Tuning a minibinder against a PadR domain protein

The target was a transcription regulator PadR N-terminal domain-containing protein from Chthoniobacterales.

Target sequence: MTELDHTVLALIARDGPLSAYDVRKDFAASLTPSWSSSTGSIYPSIRRLVEGGFARASAPQGARGKQKLTITRAGRASLTEWLRTATALTAAPTPDPIRTRVHFLRLLSKSARVKFLSDARESTEAALAEAEARTAQRKAAGAAKEGYLPGVGVEYELRARRDWLKLLARELT

Starting minibinder: MKLTNEELFEILFKRYEEQGGSSTLYLYIEYFFHENIADEYPELEDLSPDESHELFEDFYDFVQAKRAQ

The two are predicted to dock like this:
Amino acid sequence: MTELDHTVLALIARDGPLSAYDVRKDFAASLTPSWSSSTGSIYPSIRRLVEGGFARASAPQGARGKQKLTITRAGRASLTEWLRTATALTAAPTPDPIRTRVHFLRLLSKSARVKFLSDARESTEAALAEAEARTAQRKAAGAAKEGYLPGVGVEYELRARRDWLKLLARELT
Amino acid sequence: MKLTNEELFEILFKRYEEQGGSSTLYLYIEYFFHENIADEYPELEDLSPDESHELFEDFYDFVQAKRAQ
């Protein structure tokens, strides 16, 4: 099972019974922005979970025979093991489009490097303000710590990137 | 050239049968639709989640009508 598969299984465990479409919506609402690029893989993930016996589809109901998903005993055992396991992969740096570009900034003129770093800093500061606003909104709405602390992690990352971009401006311009 | 929804659904239904799909269950057709639609409808990315779900439900109804013939 992939990281995506266990994440989808966790949504079913937390919020089930859910239709496949409800899982897609719940994924977007709960895990954006961290997982937004993975939403197109949700349906193949659900299929693997049901076929593998980690989730169960209900008997068809209603005019269209819609089905809801619930976690199985095997699914809960797998989810519990995954939740408590830390590995080197969970600590590894994620791909970063700005970090990748920095490797190649010498291909730009000096003025183009200055503009790139200025724009990256402005974009990072805007993203930080948005992340801070989301955390504040979730707290105001009464979210539990598990509902807002992941966003606080994003804020730490963005503050570190802001400071890093200041260093880059000094060193590469 | 832009496909009509009917033309799109004919292509998708033919593919479903070629893959051995015989189920009329909503969830099975839902898996198939989302796994196969991007090849035939690259504009899917321009649809809202609700719009793409409505397109799927139209395809589901198309499959039911085909299997009732």

Nothing was measured in a lab: every structure and every effect on binding described here is a model's prediction.

In the first round, E30Y was predicted to yield a looser binder than the starting design, which served as the template. The binder's Glu30, on its second helix, had rested against the target's Tyr43. Two tyrosine rings might seem natural partners, but the variant could not be placed reliably on the target, so its contacts could not be read. The ring may have been too bulky, or the acid may have been missed.

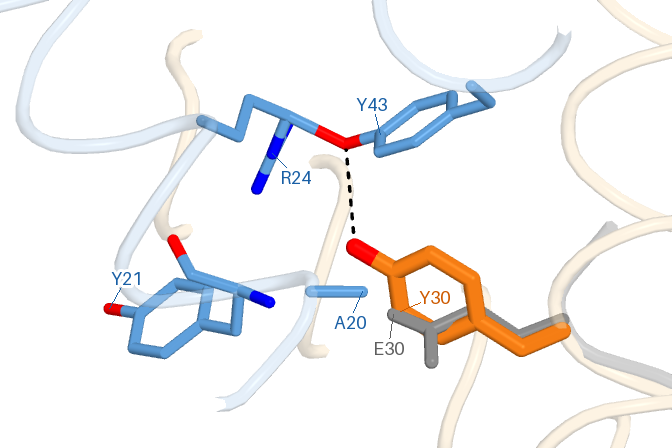
E30Y, with the old side chain in gray, the new one in orange, and the target's Ala20, Tyr21, Arg24 and Tyr43 in blue. Dashes in these pictures mark polar contacts in a single prediction; the discussion ignores those that don't recur across predictions.

The effect of the next swap, L25R, on predicted binding was neutral. The binder's Leu25 sat in a loop and only grazed the target's Pro60 and Gln67, and arginine did the same. With so little contact, it apparently mattered little whether the side chain was greasy or charged. The template kept its leucine.

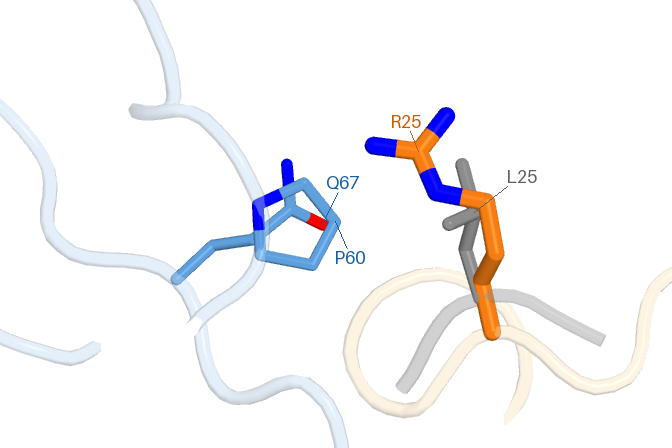
L25R beside the target's Pro60 and Gln67.

Round three paired E35Y with H53F, and computed binding deteriorated versus the template. On the binder, Glu35 had formed a salt bridge with the target's Arg47, while His53, on the third helix, had leaned against the target's Tyr21. The variant's position on the target was uncertain. Tyrosine cannot supply the charge for that bridge, a plausible cost, but the two swaps could not be judged separately.

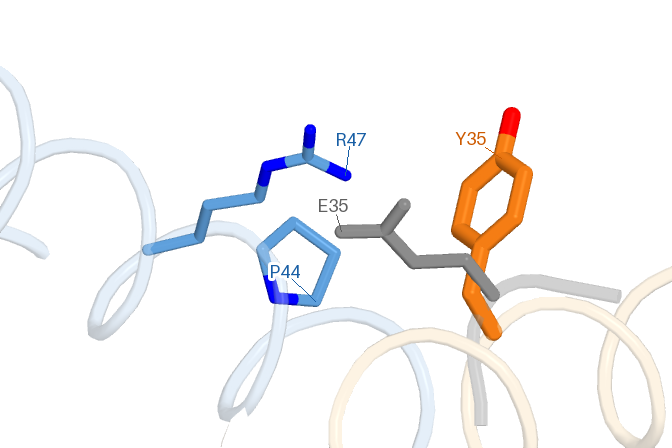
E35Y with the target's Pro44 and Arg47.

After Y60Q, predicted binding was on par with that of the template. The binder's Tyr60, on the third helix, had lain against the target's Arg64 and hydrogen-bonded to its backbone. Glutamine kept the bond and gave up the packing, which suggested that a ring was not essential here. The swap was not kept.

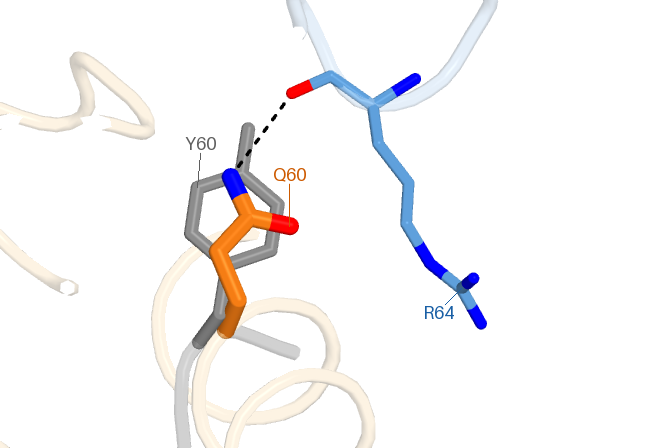
Y60Q next to the target's Arg64.

Introduced together, E30L and H53V impaired binding in the model. They put aliphatic side chains where the binder's glutamate had met the target's Tyr43 and its histidine had met the target's Tyr21. No dependable arrangement of the complex emerged. Greasier side chains facing these aromatic rings were evidently no guarantee of a fit, though either swap could have caused the loss.

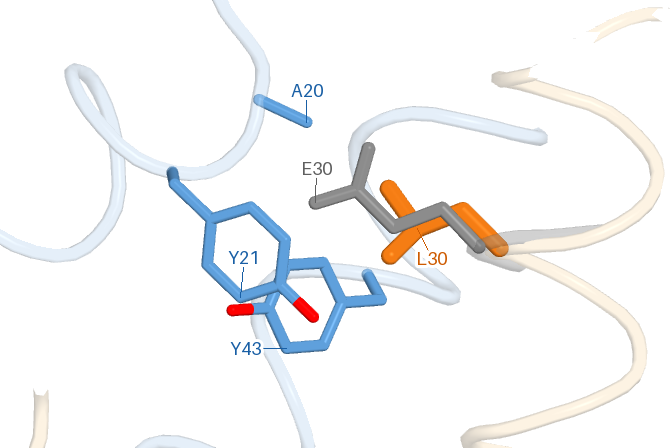
E30L near the target's Ala20, Tyr21 and Tyr43.

Once H34M was introduced in round six, the predicted interaction was about as strong as before. The binder's His34, on the second helix, had touched the target's Tyr43. The flexible methionine preserved that contact and also reached the target's Thr39, but the extra reach brought no clear benefit, and histidine stayed.

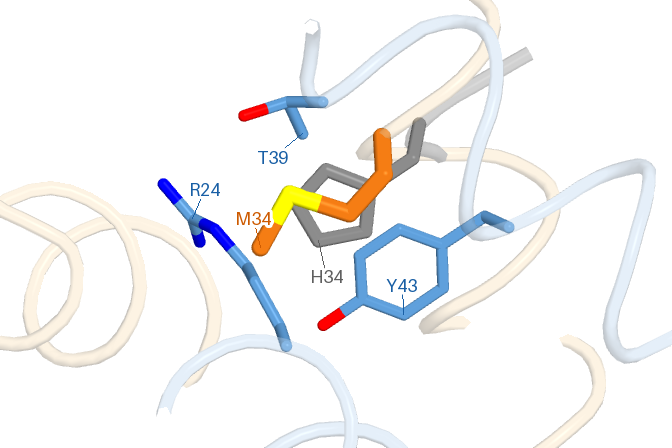
H34M among the target's Arg24, Thr39 and Tyr43.

E30R, applied to the same template, was predicted to yield a far looser binder. It traded the acid beside the target's Tyr43 for a longer, positively charged side chain, and the model found no convincing way to seat the variant. Charge reversal may suit this arginine-rich face poorly, but the uncharged tyrosine had also lost ground, pointing to a broader preference for glutamate's shape and chemistry.

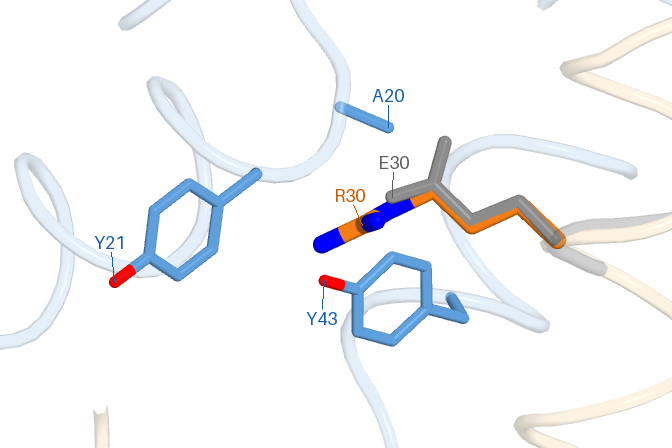
E30R, laid onto the earlier design's pose, with the target's Ala20, Tyr21 and Tyr43.

The effect of Y31L on predicted binding was favorable. The binder's Tyr31, on the second helix, had pressed against the target's Ile46 and Arg47. Leucine held on to both and added the target's Tyr43. Elsewhere, the backbone of the binder's Leu27 gained a hydrogen bond to the target's Gln67, and the binder's Glu30 gained one to the backbone of the target's Tyr21. Leucine probably fitted this hydrophobic patch more neatly than the ring, letting the helix settle. This design became the template.

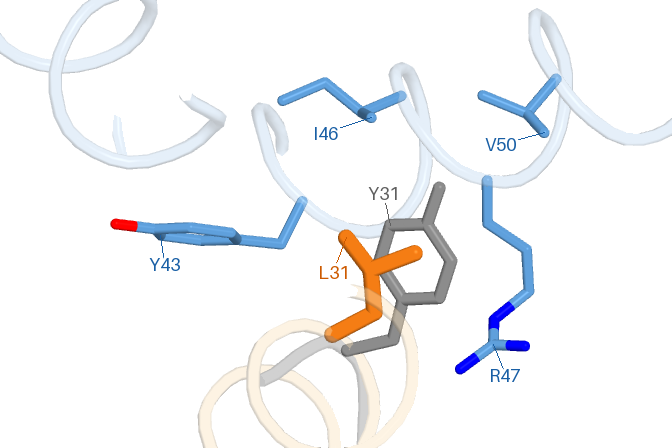
Y31L with the target's Tyr43, Ile46, Arg47 and Val50.

Round nine combined S52Q and Y60F, and computed binding improved over the template. On the binder's third helix, Gln52 hydrogen-bonded to the target's Arg24 as serine had. Phe60 still lay against the target's Arg64 but, lacking a hydroxyl, lost the bond to its backbone. The backbone of the binder's Asp50 also picked up a hydrogen bond to the target's Tyr21. Neither swap was tested alone, so the credit belonged to the pair, and both were carried forward.

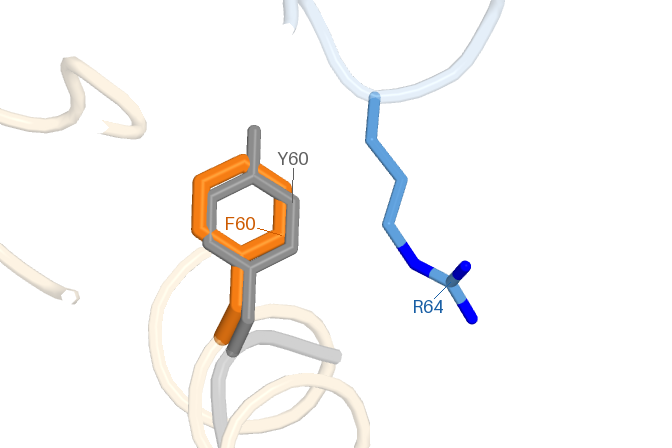
Y60F beside the target's Arg64.

With D61E, predicted binding was worse than that of the new template. Asp61, on the binder's third helix, had formed a salt bridge with the target's Arg64, and glutamate formed one too. However, the bond between the binder's Asp50 backbone and the target's Tyr21 disappeared. Accommodating the longer acid may have nudged the helix, so matching the charge alone seemed insufficient. Aspartate remained.

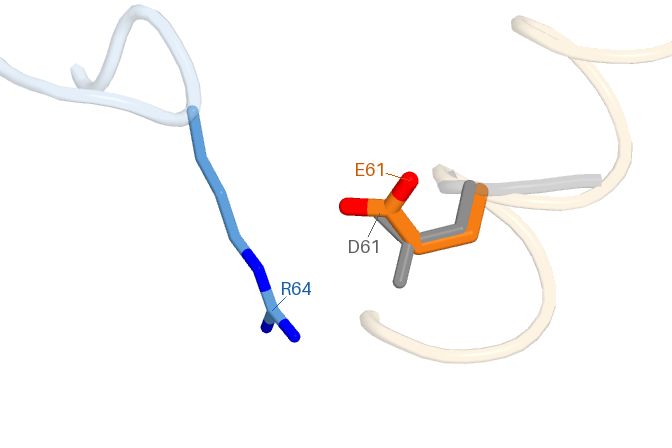
D61E and the target's Arg64.

When introduced into the template, L31V severely impaired modelled binding. The binder's Leu31 had spanned the target's Tyr43, Ile46 and Arg47, whereas valine reached only Arg47. Valine is shorter, and its branch close to the backbone is less comfortable in a helix. Taken with the original tyrosine, this suggested a site with a preferred size, which leucine filled best.

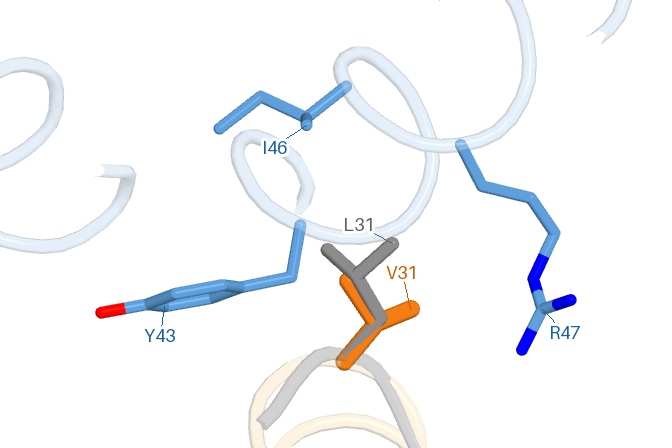
L31V facing the target's Tyr43, Ile46 and Arg47.

Once P49I was introduced in round twelve, the predicted interaction strengthened. Pro49, at the start of the binder's third helix, had only brushed the target's Tyr21 and Arg24, while isoleucine nestled against both. The binder's Asp50 gained a salt bridge with the target's Lys25, though it lost its backbone bond to Tyr21. The larger hydrophobic side chain likely made use of surface that proline had left uncovered. This variant took over as the template.

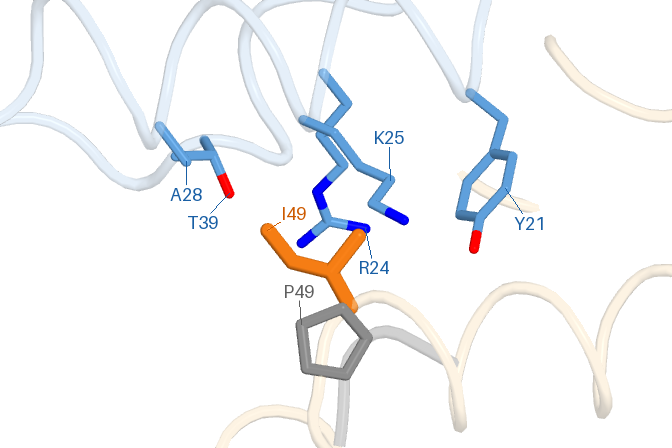
P49I among the target's Tyr21, Arg24, Lys25, Ala28 and Thr39.

E17Q and S22T, applied together, yielded a much looser binder in the prediction. The binder's Glu17 sat on the first helix and its Ser22 in the following loop, and neither position made lasting contact with the target before or after. Even so, the binder's Ile49 lost touch with the target's Tyr21. Local contacts did not explain the drop, and the pair was discarded.

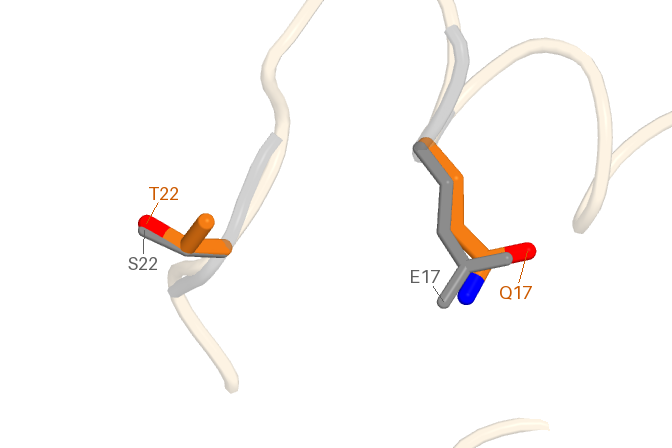
E17Q and S22T, with no target residue near enough to be drawn.

The effect of F32Y on computed binding was neutral. Phe32, on the binder's second helix, made only glancing contact with the target's Arg47, as did tyrosine. The added hydroxyl found no evident partner on the target, and the template was left unchanged.

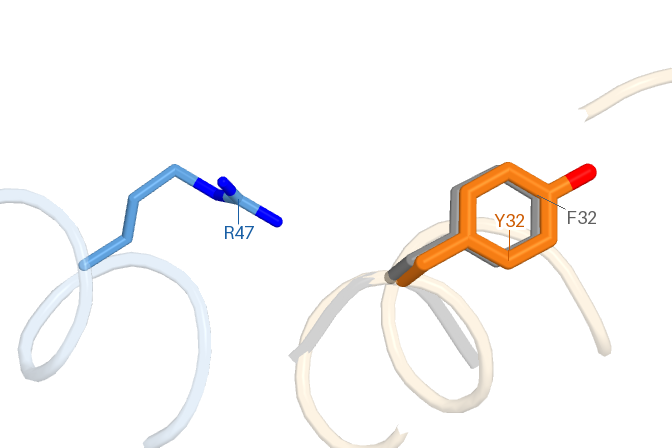
F32Y near the target's Arg47.

Round fifteen tried S22T alone, and predicted binding held steady versus the template. Like serine, threonine in this binder loop had no sustained contact with the target, and it was not adopted. The result cast suspicion for the earlier drop on E17Q, alone or in combination. Removing that charge might have affected the binder's fold or its long-range attraction to the target, but E17Q was never tested by itself.

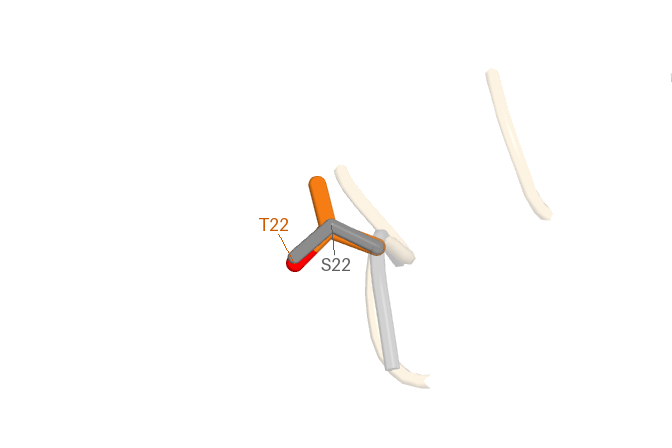
S22T, with no target residue within drawing range.

After E30I, predicted binding was far worse than that of the template. Isoleucine kept the contact with the target's Tyr43 but could not reproduce Glu30's hydrogen bond to the backbone of the target's Tyr21. The binder's Ile49 also slipped away from Tyr21. Every variant that replaced Glu30 had lost ground, even before that bond appeared, which suggested that this spot suited a slender, acidic side chain and that packing alone was not enough.

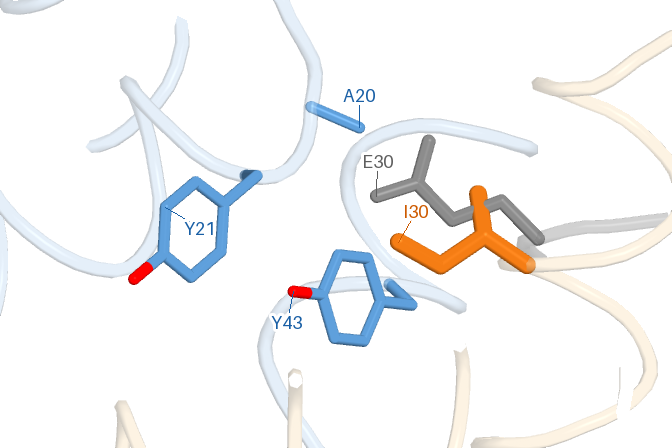
E30I with the target's Ala20, Tyr21 and Tyr43.

The best design overall was the round twelve template, carrying Y31L, P49I, S52Q and Y60F. It was predicted to bind far better than the starting minibinder, with a confidently modelled interface.

Final minibinder: MKLTNEELFEILFKRYEEQGGSSTLYLYIELFFHENIADEYPELEDLSIDEQHELFEDFFDFVQAKRAQ

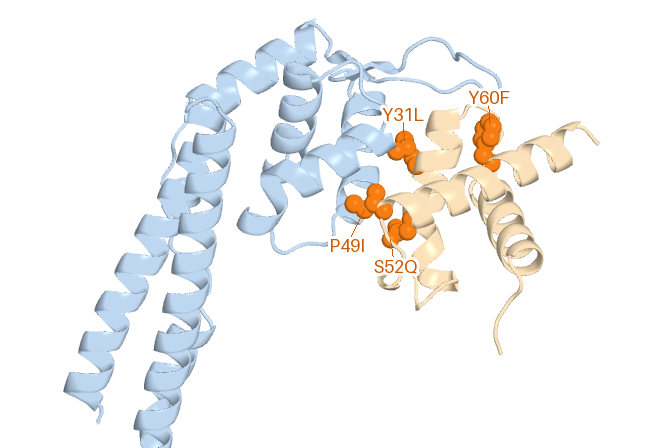
The final complex, with the target in pale blue, the binder in pale orange, and side chains that differ from the start as orange spheres.

For this target, the predictions favored well-fitted hydrophobic side chains flanked by acids. On the binder's second helix, they favored leucine at 31 to cover the target's Tyr43, Ile46 and Arg47, and glutamate at 30 to meet the target's Tyr43 and the backbone of Tyr21. On the third helix, they favored isoleucine at 49 against the target's Tyr21 and Arg24, and aspartate over glutamate at 61 for the target's Arg64. Gln52 and Phe60 in the binder, facing the target's Arg24 and Arg64, were supported as a pair.

Further binder acids answered the target's positive charges: Glu35 paired with Arg47, Asp50 with Lys25, and Glu57 with Arg64 and Lys66. The binder's Tyr26 and Leu27 lay along the target's loop from Arg64 to Gln67, and its His53 met the target's Tyr21. None of these was tested in isolation. Binder positions 22, 25, 32 and 34 each tolerated a swap without gain.

The predictions argued against replacing the binder's Glu30, shrinking Leu31 to valine or lengthening Asp61. They also suggested caution with Glu35 and His53, and with Glu17 despite its lack of steady contact with the target.